Researcher: A tyrosine sits in a helical stretch of our target, an endonuclease from a prokaryotic dsDNA virus, with a leucine and phenylalanines nearby. The binder is a nanobody, numbered sequentially along its chain.

Target: MSIRFENKKDLERENKAVSFFCKLYGFTFKKLGDNDVDFAIIKNNRIICYLEVKGRNRYLNDCYPLPVAIRKLLKLSDKRLNPVMLWACYDGIIFSRVELLKGEIKTGGRKPRVGSTNDIEIMAYYDKDKNLIEVKYEMQKL

Starting nanobody: DVQLVESGGGLVQPGGSLRLSCAASESISDSDVLAWYRQGPGEQRELVAVIFVGGRTTYADSVKGRFTISRDNAKNMVYLLMSNLRPEDTAVYYCNRELGDPWGQGTQVTVSS

In silico complex, binder last:
Amino acid sequence: MSIRFENKKDLERENKAVSFFCKLYGFTFKKLGDNDVDFAIIKNNRIICYLEVKGRNRYLNDCYPLPVAIRKLLKLSDKRLNPVMLWACYDGIIFSRVELLKGEIKTGGRKPRVGSTNDIEIMAYYDKDKNLIEVKYEMQKL
Amino acid sequence: DVQLVESGGGLVQPGGSLRLSCAASESISDSDVLAWYRQGPGEQRELVAVIFVGGRTTYADSVKGRFTISRDNAKNMVYLLMSNLRPEDTAVYYCNRELGDPWGQGTQVTVSS
């Protein structure tokens, strides 16, 4: 039986990213269950889109290509969800509506780490293109 | 939902300027996110400029320093001021409010001598 765990810093970065995305648009969000897309994005009591977020342990200037497991993209296959994919980098976010993503599909996997199993999955890889929106976090100002 | 109607396109020489307008069918406010997109011949639609809640703007790299997005809430208008136009700016330009809004007809910009 495999053991999976999540890094606390990864969760914090993802939460910051979703909060920042929502602040940019004037949206709110609700986290959905573990078997669902990560978030429902809400304005005026209406769901605007569904959002999947993935941490990216890179800066915006050094994060491409962007990898996503196909199993995550399958959660986003229903066009009625108006799905958005969001990557949480160290210094900002990258996002796009899933219908606009153009990527290369190939096998990939994660390198082993303490407490995890080595996984091989089918992955999509997204190069920088015109449909990926990058927004850098702001510097603090007085 | 809200209908957005683009206008102000036309034929312009390289180095010229145009201002595109987008009229909204309902009131717009500072809480609305407004964007311009474009689609060139045989290309996918691409983001050009966004004005977010609070007035923060983002531009495609290809137009930074040349294009300016703005809004006039009293007139229910969004603008794209384009300067130093290049042949590669030739496209149909669309405006959009919030994620997932339907696309309008757009306005054609042609940059050619």
């Amino acid at each position: 039986m495999s053991i999976r765990f999540e890094n606390k810093k990864d969760l914090e970065r993802e939460n910051k990213a979703v909060s920042f995305f929502c602040k940019l648009y004037g949206f709110t969000f609700k986290k959905l269950g573990d078997n669902d897309v990560d978030f429902a994005i809400i304005k005026n009591n209406r769901i605007i889109c569904y959002l999947e977020v993935k941490g990216r342990n890179r800066y915006l200037n050094d994060c491409y290509p962007l990898p996503v497991a196909i199993r995550k993209l399958l959660k986003l296959s229903d066009k009625r969800l108006n799905p958005v994919m969001l990557w949480a980098c160290y210094d900002g976010i990258i996002f796009s509506r899933v219908e606009l993503l153009k990527g290369e599909i190939k096998t990939g996997g994660r390198k082993p780490r303490v407490g995890s199993t080595n996984d091989i999955e089918i992955m999509a890889y997204y190069d920088k293109d015109k449909n990926l929106i990058e927004v850098k976090y702001e510097m603090q100002k007085l | 939902d809200v209908q957005l109607v683009e206008s102000g396109g036309g034929l312009v020489q390289p180095g010229g300027s145009l201002r595109l307008s987008c009229a909204a069918s309902e009131s717009i406010s500072d809480s609305d996110v407004l964007a311009w997109y474009r689609q060139g011949p045989g290309e996918q639609r691409e983001l050009v400029a966004v004005i977010f809640v609070g007035g923060r703007t983002t531009y495609a790299d290809s137009v930074k320093g040349r294009f300016t997005i703005s809004r006039d809430n009293a007139k229910n208008m969004v603008y794209l001021l384009m300067s130093n136009l290049r042949p590669e700016d030739t496209a149909v330009y669309y405006c959009n409010r919030e994620l997932g809004d339907p696309w309008g007809q757009g306005t054609q910009v042609t940059v050619s001598s």

How do they meet?

Modeller: Every structure and binding outcome here is computed rather than measured. That tyrosine, Tyr25, touches the nanobody's Val33 in CDR1, Phe52 and Val53 in CDR2, and Leu99 in CDR3. Framework residues lie against the target's Lys102, Lys130 and Ile133.

Researcher: What does V33L+L99K do?

Modeller: It ranks far worse, with no reliable pose. Val33 rests on Tyr25, and Leu99 on the target's Phe21, Tyr25 and Phe27. Lysine brings charge to those rings and leucine changes the shape at 33, so either could be responsible.

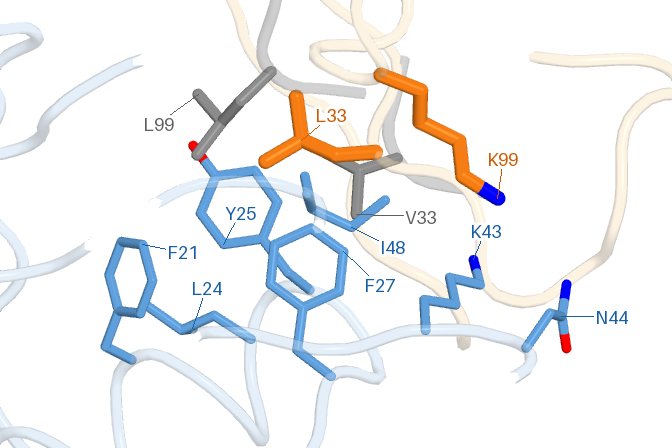
V33L+L99K laid onto the earlier pose near target Phe21, Tyr25 and Phe27, with old side chains gray, new ones orange and target residues blue. In every panel, a dashed line is a polar contact in that particular model; the text goes by what most predictions agree on, which may be fewer bonds.

Researcher: And L34M+G55N+T58S+E98A, across all three loops?

Modeller: Predicted binding is much weaker, and the pose is uncertain. Thr58 only grazes the target's Glu134 and the others make no lasting contact, so the contacts don't explain it.

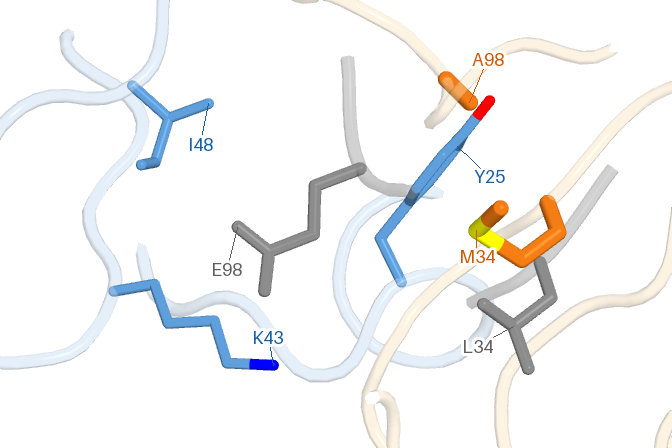
L34M and E98A near target Tyr25, Lys43 and Ile48.

Researcher: How about V33I alone?

Modeller: This mutant ranks far worse and finds no dependable pose. Isoleucine adds just one carbon, which suggests valine has little spare room against Tyr25.

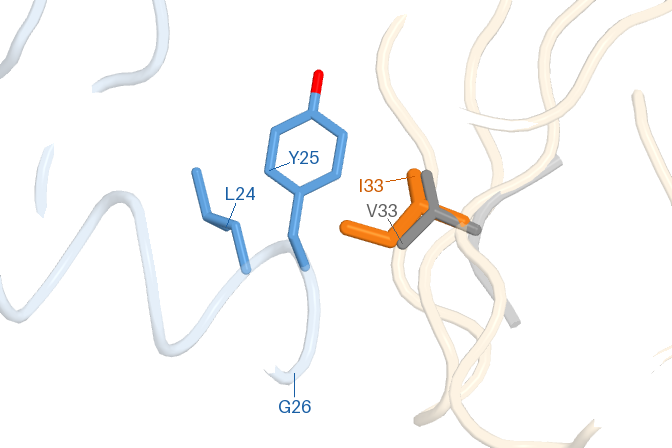
V33I laid onto the earlier pose beside target Leu24, Tyr25 and Gly26.

Researcher: F52M, in CDR2?

Modeller: Far weaker predicted binding, without a settled pose. Phe52 spans the target's Leu24, Tyr25 and Val135. Methionine is hydrophobic too, but a flexible chain probably cannot replace the broad, rigid ring.

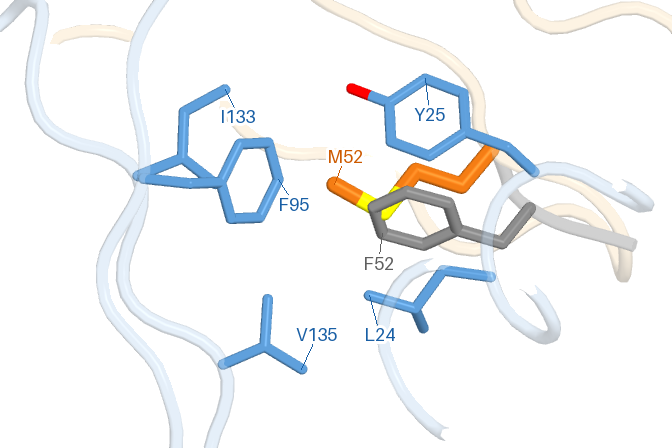
F52M among target Leu24, Tyr25, Phe95 and Val135.

Researcher: What happens with L99N?

Modeller: It ranks far worse, and cannot be placed with confidence. Asparagine is near leucine in size but polar, and the three target rings around it likely favor a hydrocarbon.

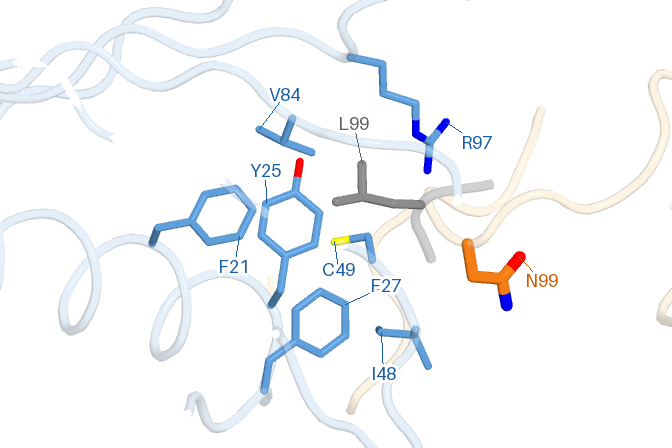
L99N beside target Phe21, Tyr25 and Phe27.

Researcher: And S31N+V53I+T58K+G100S?

Modeller: That ranks better and becomes the working design. Asn31 keeps the backbone hydrogen bond to the target's Lys43, Ile53 keeps valine's contacts, and Ser100 only brushes the surface. Lys58 in CDR2 now hydrogen-bonds to the Glu134 backbone. Elsewhere, the nanobody's Gln44 reaches Leu100, while its Arg45 and Leu99 gain backbone bonds to Asn131 and Asn82. No single substitution can take the credit.

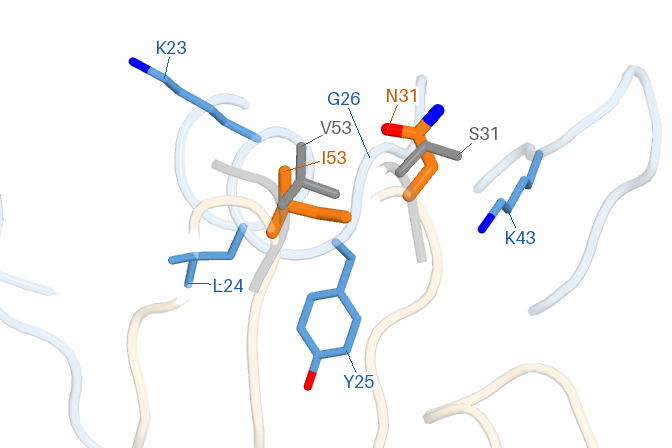
S31N and V53I near target Leu24, Tyr25 and Lys43.

Researcher: Does S29T in CDR1 matter?

Modeller: The ranking is about level, so Ser29 stays. Neither side chain makes steady contact with the target.

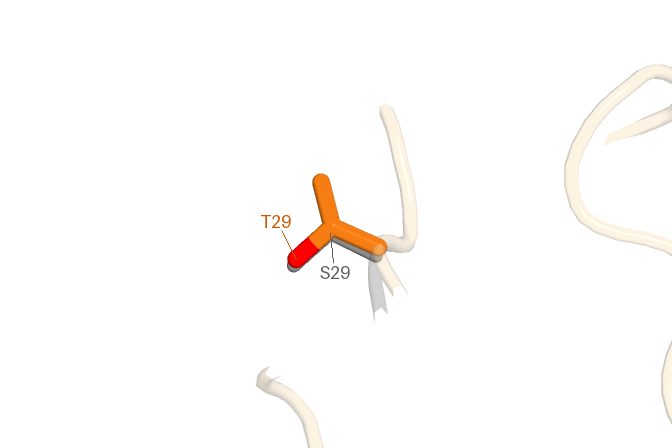
S29T, with no target residue close enough to draw.

Researcher: What about I53A?

Modeller: Predicted binding is weaker. Alanine keeps the backbone-to-backbone hydrogen bond with the target's Leu24 and still touches Tyr25, but no longer packs against Leu24. That lost hydrophobic contact is the likely cost.

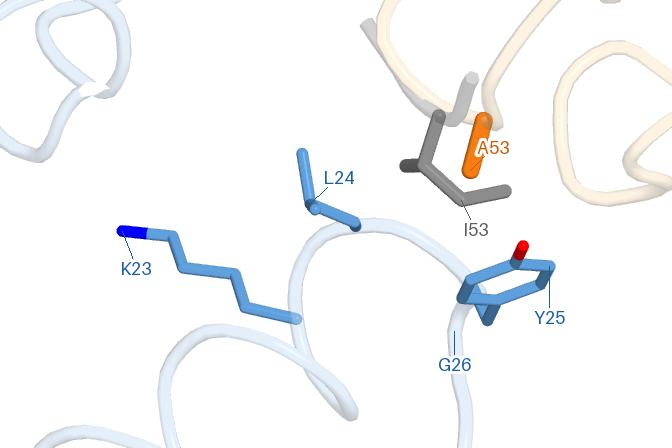
I53A beside target Leu24 and Tyr25.

Researcher: R56Y, further along CDR2?

Modeller: It ranks much the same, and Arg56 is retained. Arginine lies on the target's Val135 and forms a salt bridge with Glu138, whereas tyrosine leans on Met139 and Leu142. The exchange appears roughly even.

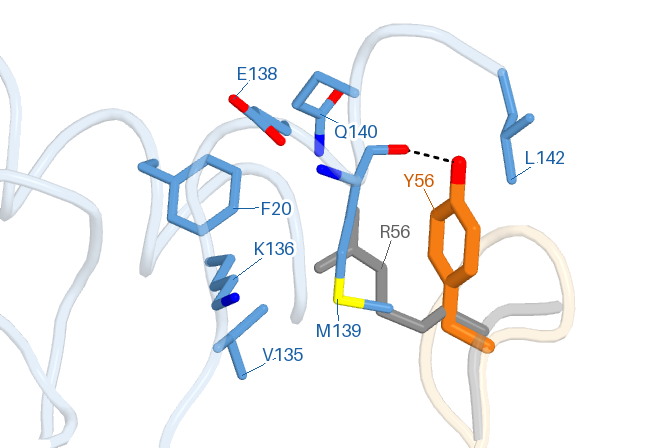
R56Y near target Val135, Glu138, Met139 and Leu142.

Researcher: How does N31D+I53F+N96Y+S100N fare?

Modeller: It ranks far worse, with no trustworthy pose. Phenylalanine might crowd Leu24 and Tyr25. But the mutant also adds charge near the target's Lys43 and enlarges two CDR3 residues that hardly touched the target, so the cause stays open.

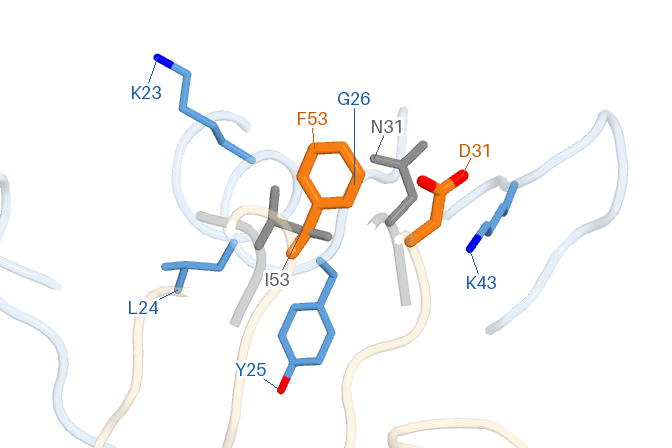
N31D and I53F near target Leu24, Tyr25 and Lys43.

Researcher: And V33T+R56K?

Modeller: Predicted binding is much weaker, in a different pose. Thr33 still touches Tyr25 and hydrogen-bonds to its backbone, while Lys56 loses Val135 and Glu138 and only skims the target's Lys141. Both look like mild substitutions, and their effects can't be separated.

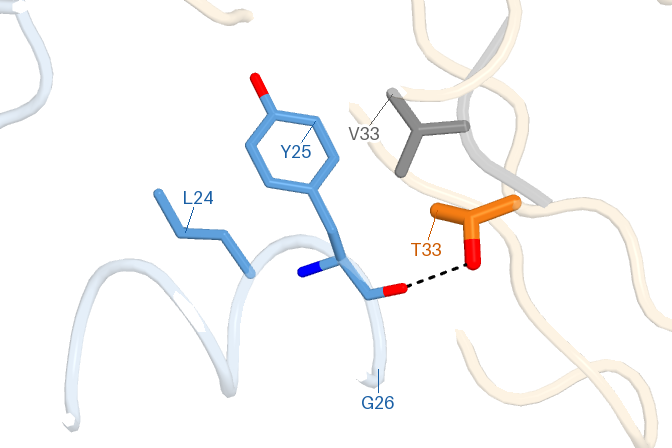
V33T beside target Leu24, Tyr25 and Gly26.

Researcher: What comes of I53V+T57I, both in CDR2?

Modeller: The pair ranks better and is carried forward as the working design. Valine, the starting residue, makes the same contacts with Leu24 and Tyr25 as isoleucine, and position 57 has no steady contact before or after. The contacts leave this gain unexplained.

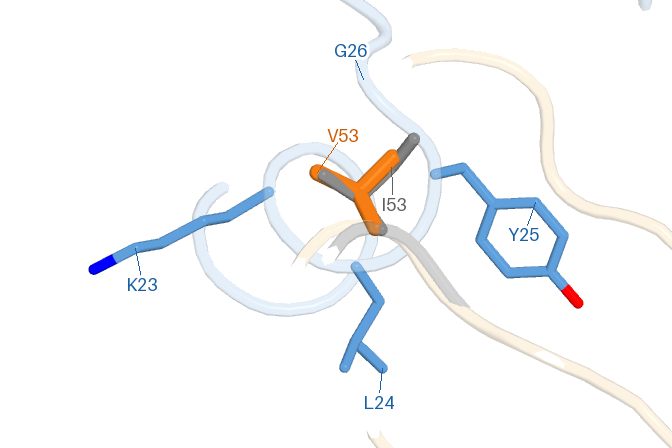
I53V beside target Leu24 and Tyr25.

Researcher: N31D+F52T+K58S+E98A?

Modeller: This mutant ranks far worse and docks differently. Thr52 keeps Tyr25 but loses the target's Leu24 and Phe95. Ser58 gives up the bond to Glu134, and Ala98 lacks the hydrogen bond to Tyr25 and salt bridge to Arg97 that Glu98 now makes. Asp31 adds a bond to the target's Asn44. Losing the ring fits the F52M result, though it isn't isolated here.

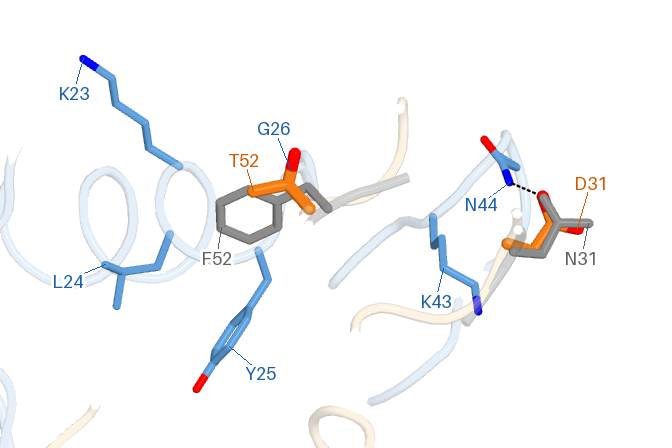
F52T and N31D near target Leu24, Tyr25, Lys43 and Asn44, with the old binder laid onto the new pose.

Researcher: What about E98M+S100W in CDR3?

Modeller: It ranks worse. Tryptophan reaches much further than serine, covering the target's Phe27, Ile48, Cys49, Asn82 and Val84. Met98 touches Phe27 but drops glutamate's polar bonds. Meanwhile the nanobody's Phe52 loses Phe95, its Leu99 loses Phe27, and its Leu47 loses a backbone bond to Asn131. The added bulk may displace existing contacts, or the missing acid may be the cost.

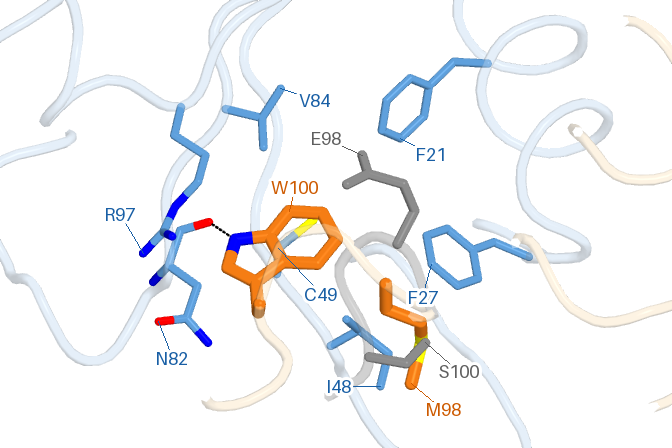
E98M+S100W near target Phe27, Ile48, Asn82 and Arg97, with the old binder laid onto the new pose.

Researcher: And V53A?

Modeller: Weaker predicted binding, as with I53A. Again the backbone bond survives while the packing on Leu24 goes, suggesting that alanine is too short.

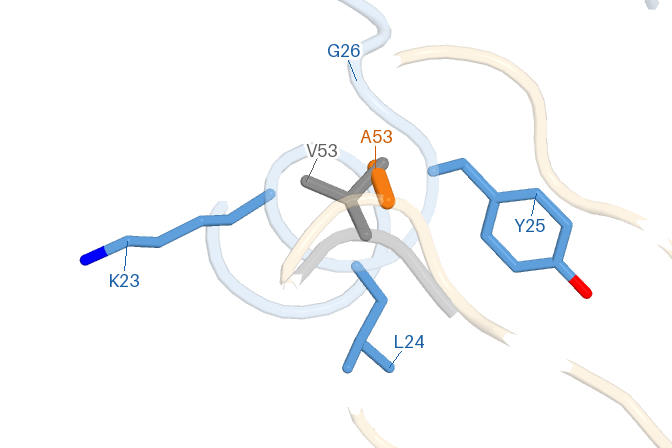
V53A beside target Leu24 and Tyr25.

Researcher: What does E98D do?

Modeller: It ranks better and joins the working design. The shorter acid leaves Tyr25 and Arg97, lying against Phe27 and forming a salt bridge with the target's Lys43. The nanobody's Asp101 takes over the bridge to Arg97, and Ser100 adds a backbone bond there. Its Asp32 loses a bridge to Lys43, and its Gln44 loses the target's Glu99 and Leu100. The new pairing of charges seems to outweigh those losses.

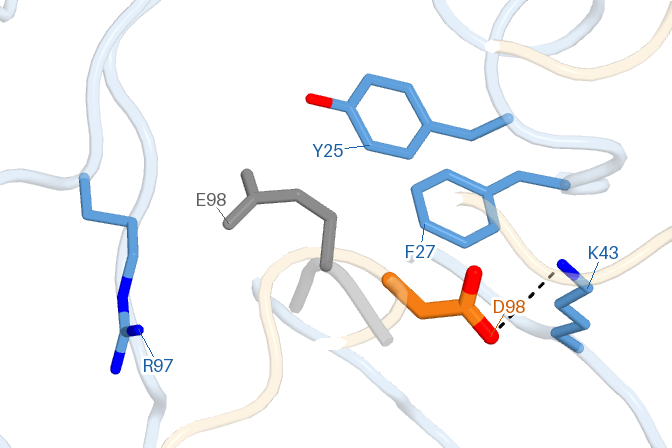
E98D among target Tyr25, Phe27, Lys43 and Arg97.

Researcher: Where does that leave the nanobody?

Modeller: The best design carries S31N+T57I+T58K+E98D+G100S. It ranks far better than the start, and its predicted interface is confident.

Final nanobody: DVQLVESGGGLVQPGGSLRLSCAASESISDNDVLAWYRQGPGEQRELVAVIFVGGRIKYADSVKGRFTISRDNAKNMVYLLMSNLRPEDTAVYYCNRDLSDPWGQGTQVTVSS

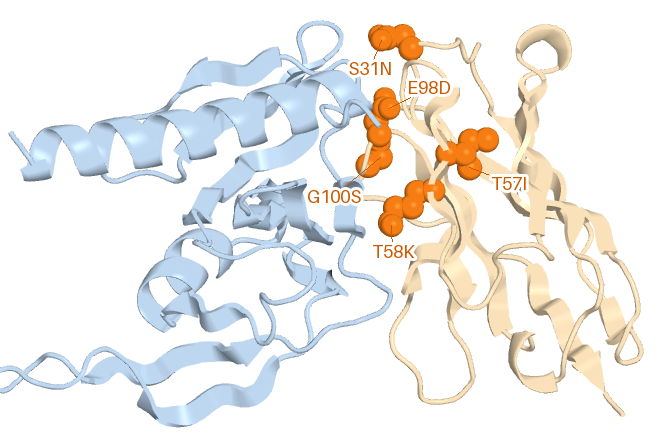
The final complex, with the target pale blue, the nanobody pale orange and side chains that differ from the start as orange spheres.

Researcher: So what does this target want from a binder?

Modeller: The predictions favor a close hydrophobic fit around Tyr25 and Leu24: valine at nanobody position 33, a phenylalanine ring at 52, valine or isoleucine at 53, and leucine at 99. At the rim, they favor aspartate at 98, pairing with the target's Lys43 while the nanobody's Asp101 meets Arg97. Lys58 bonds to the target's Glu134 backbone, though its benefit is never isolated. Position 29 accepts serine or threonine, and 56 arginine or tyrosine. The predictions argue against enlarging 33, removing the ring at 52, trimming 53 to alanine or making 99 polar.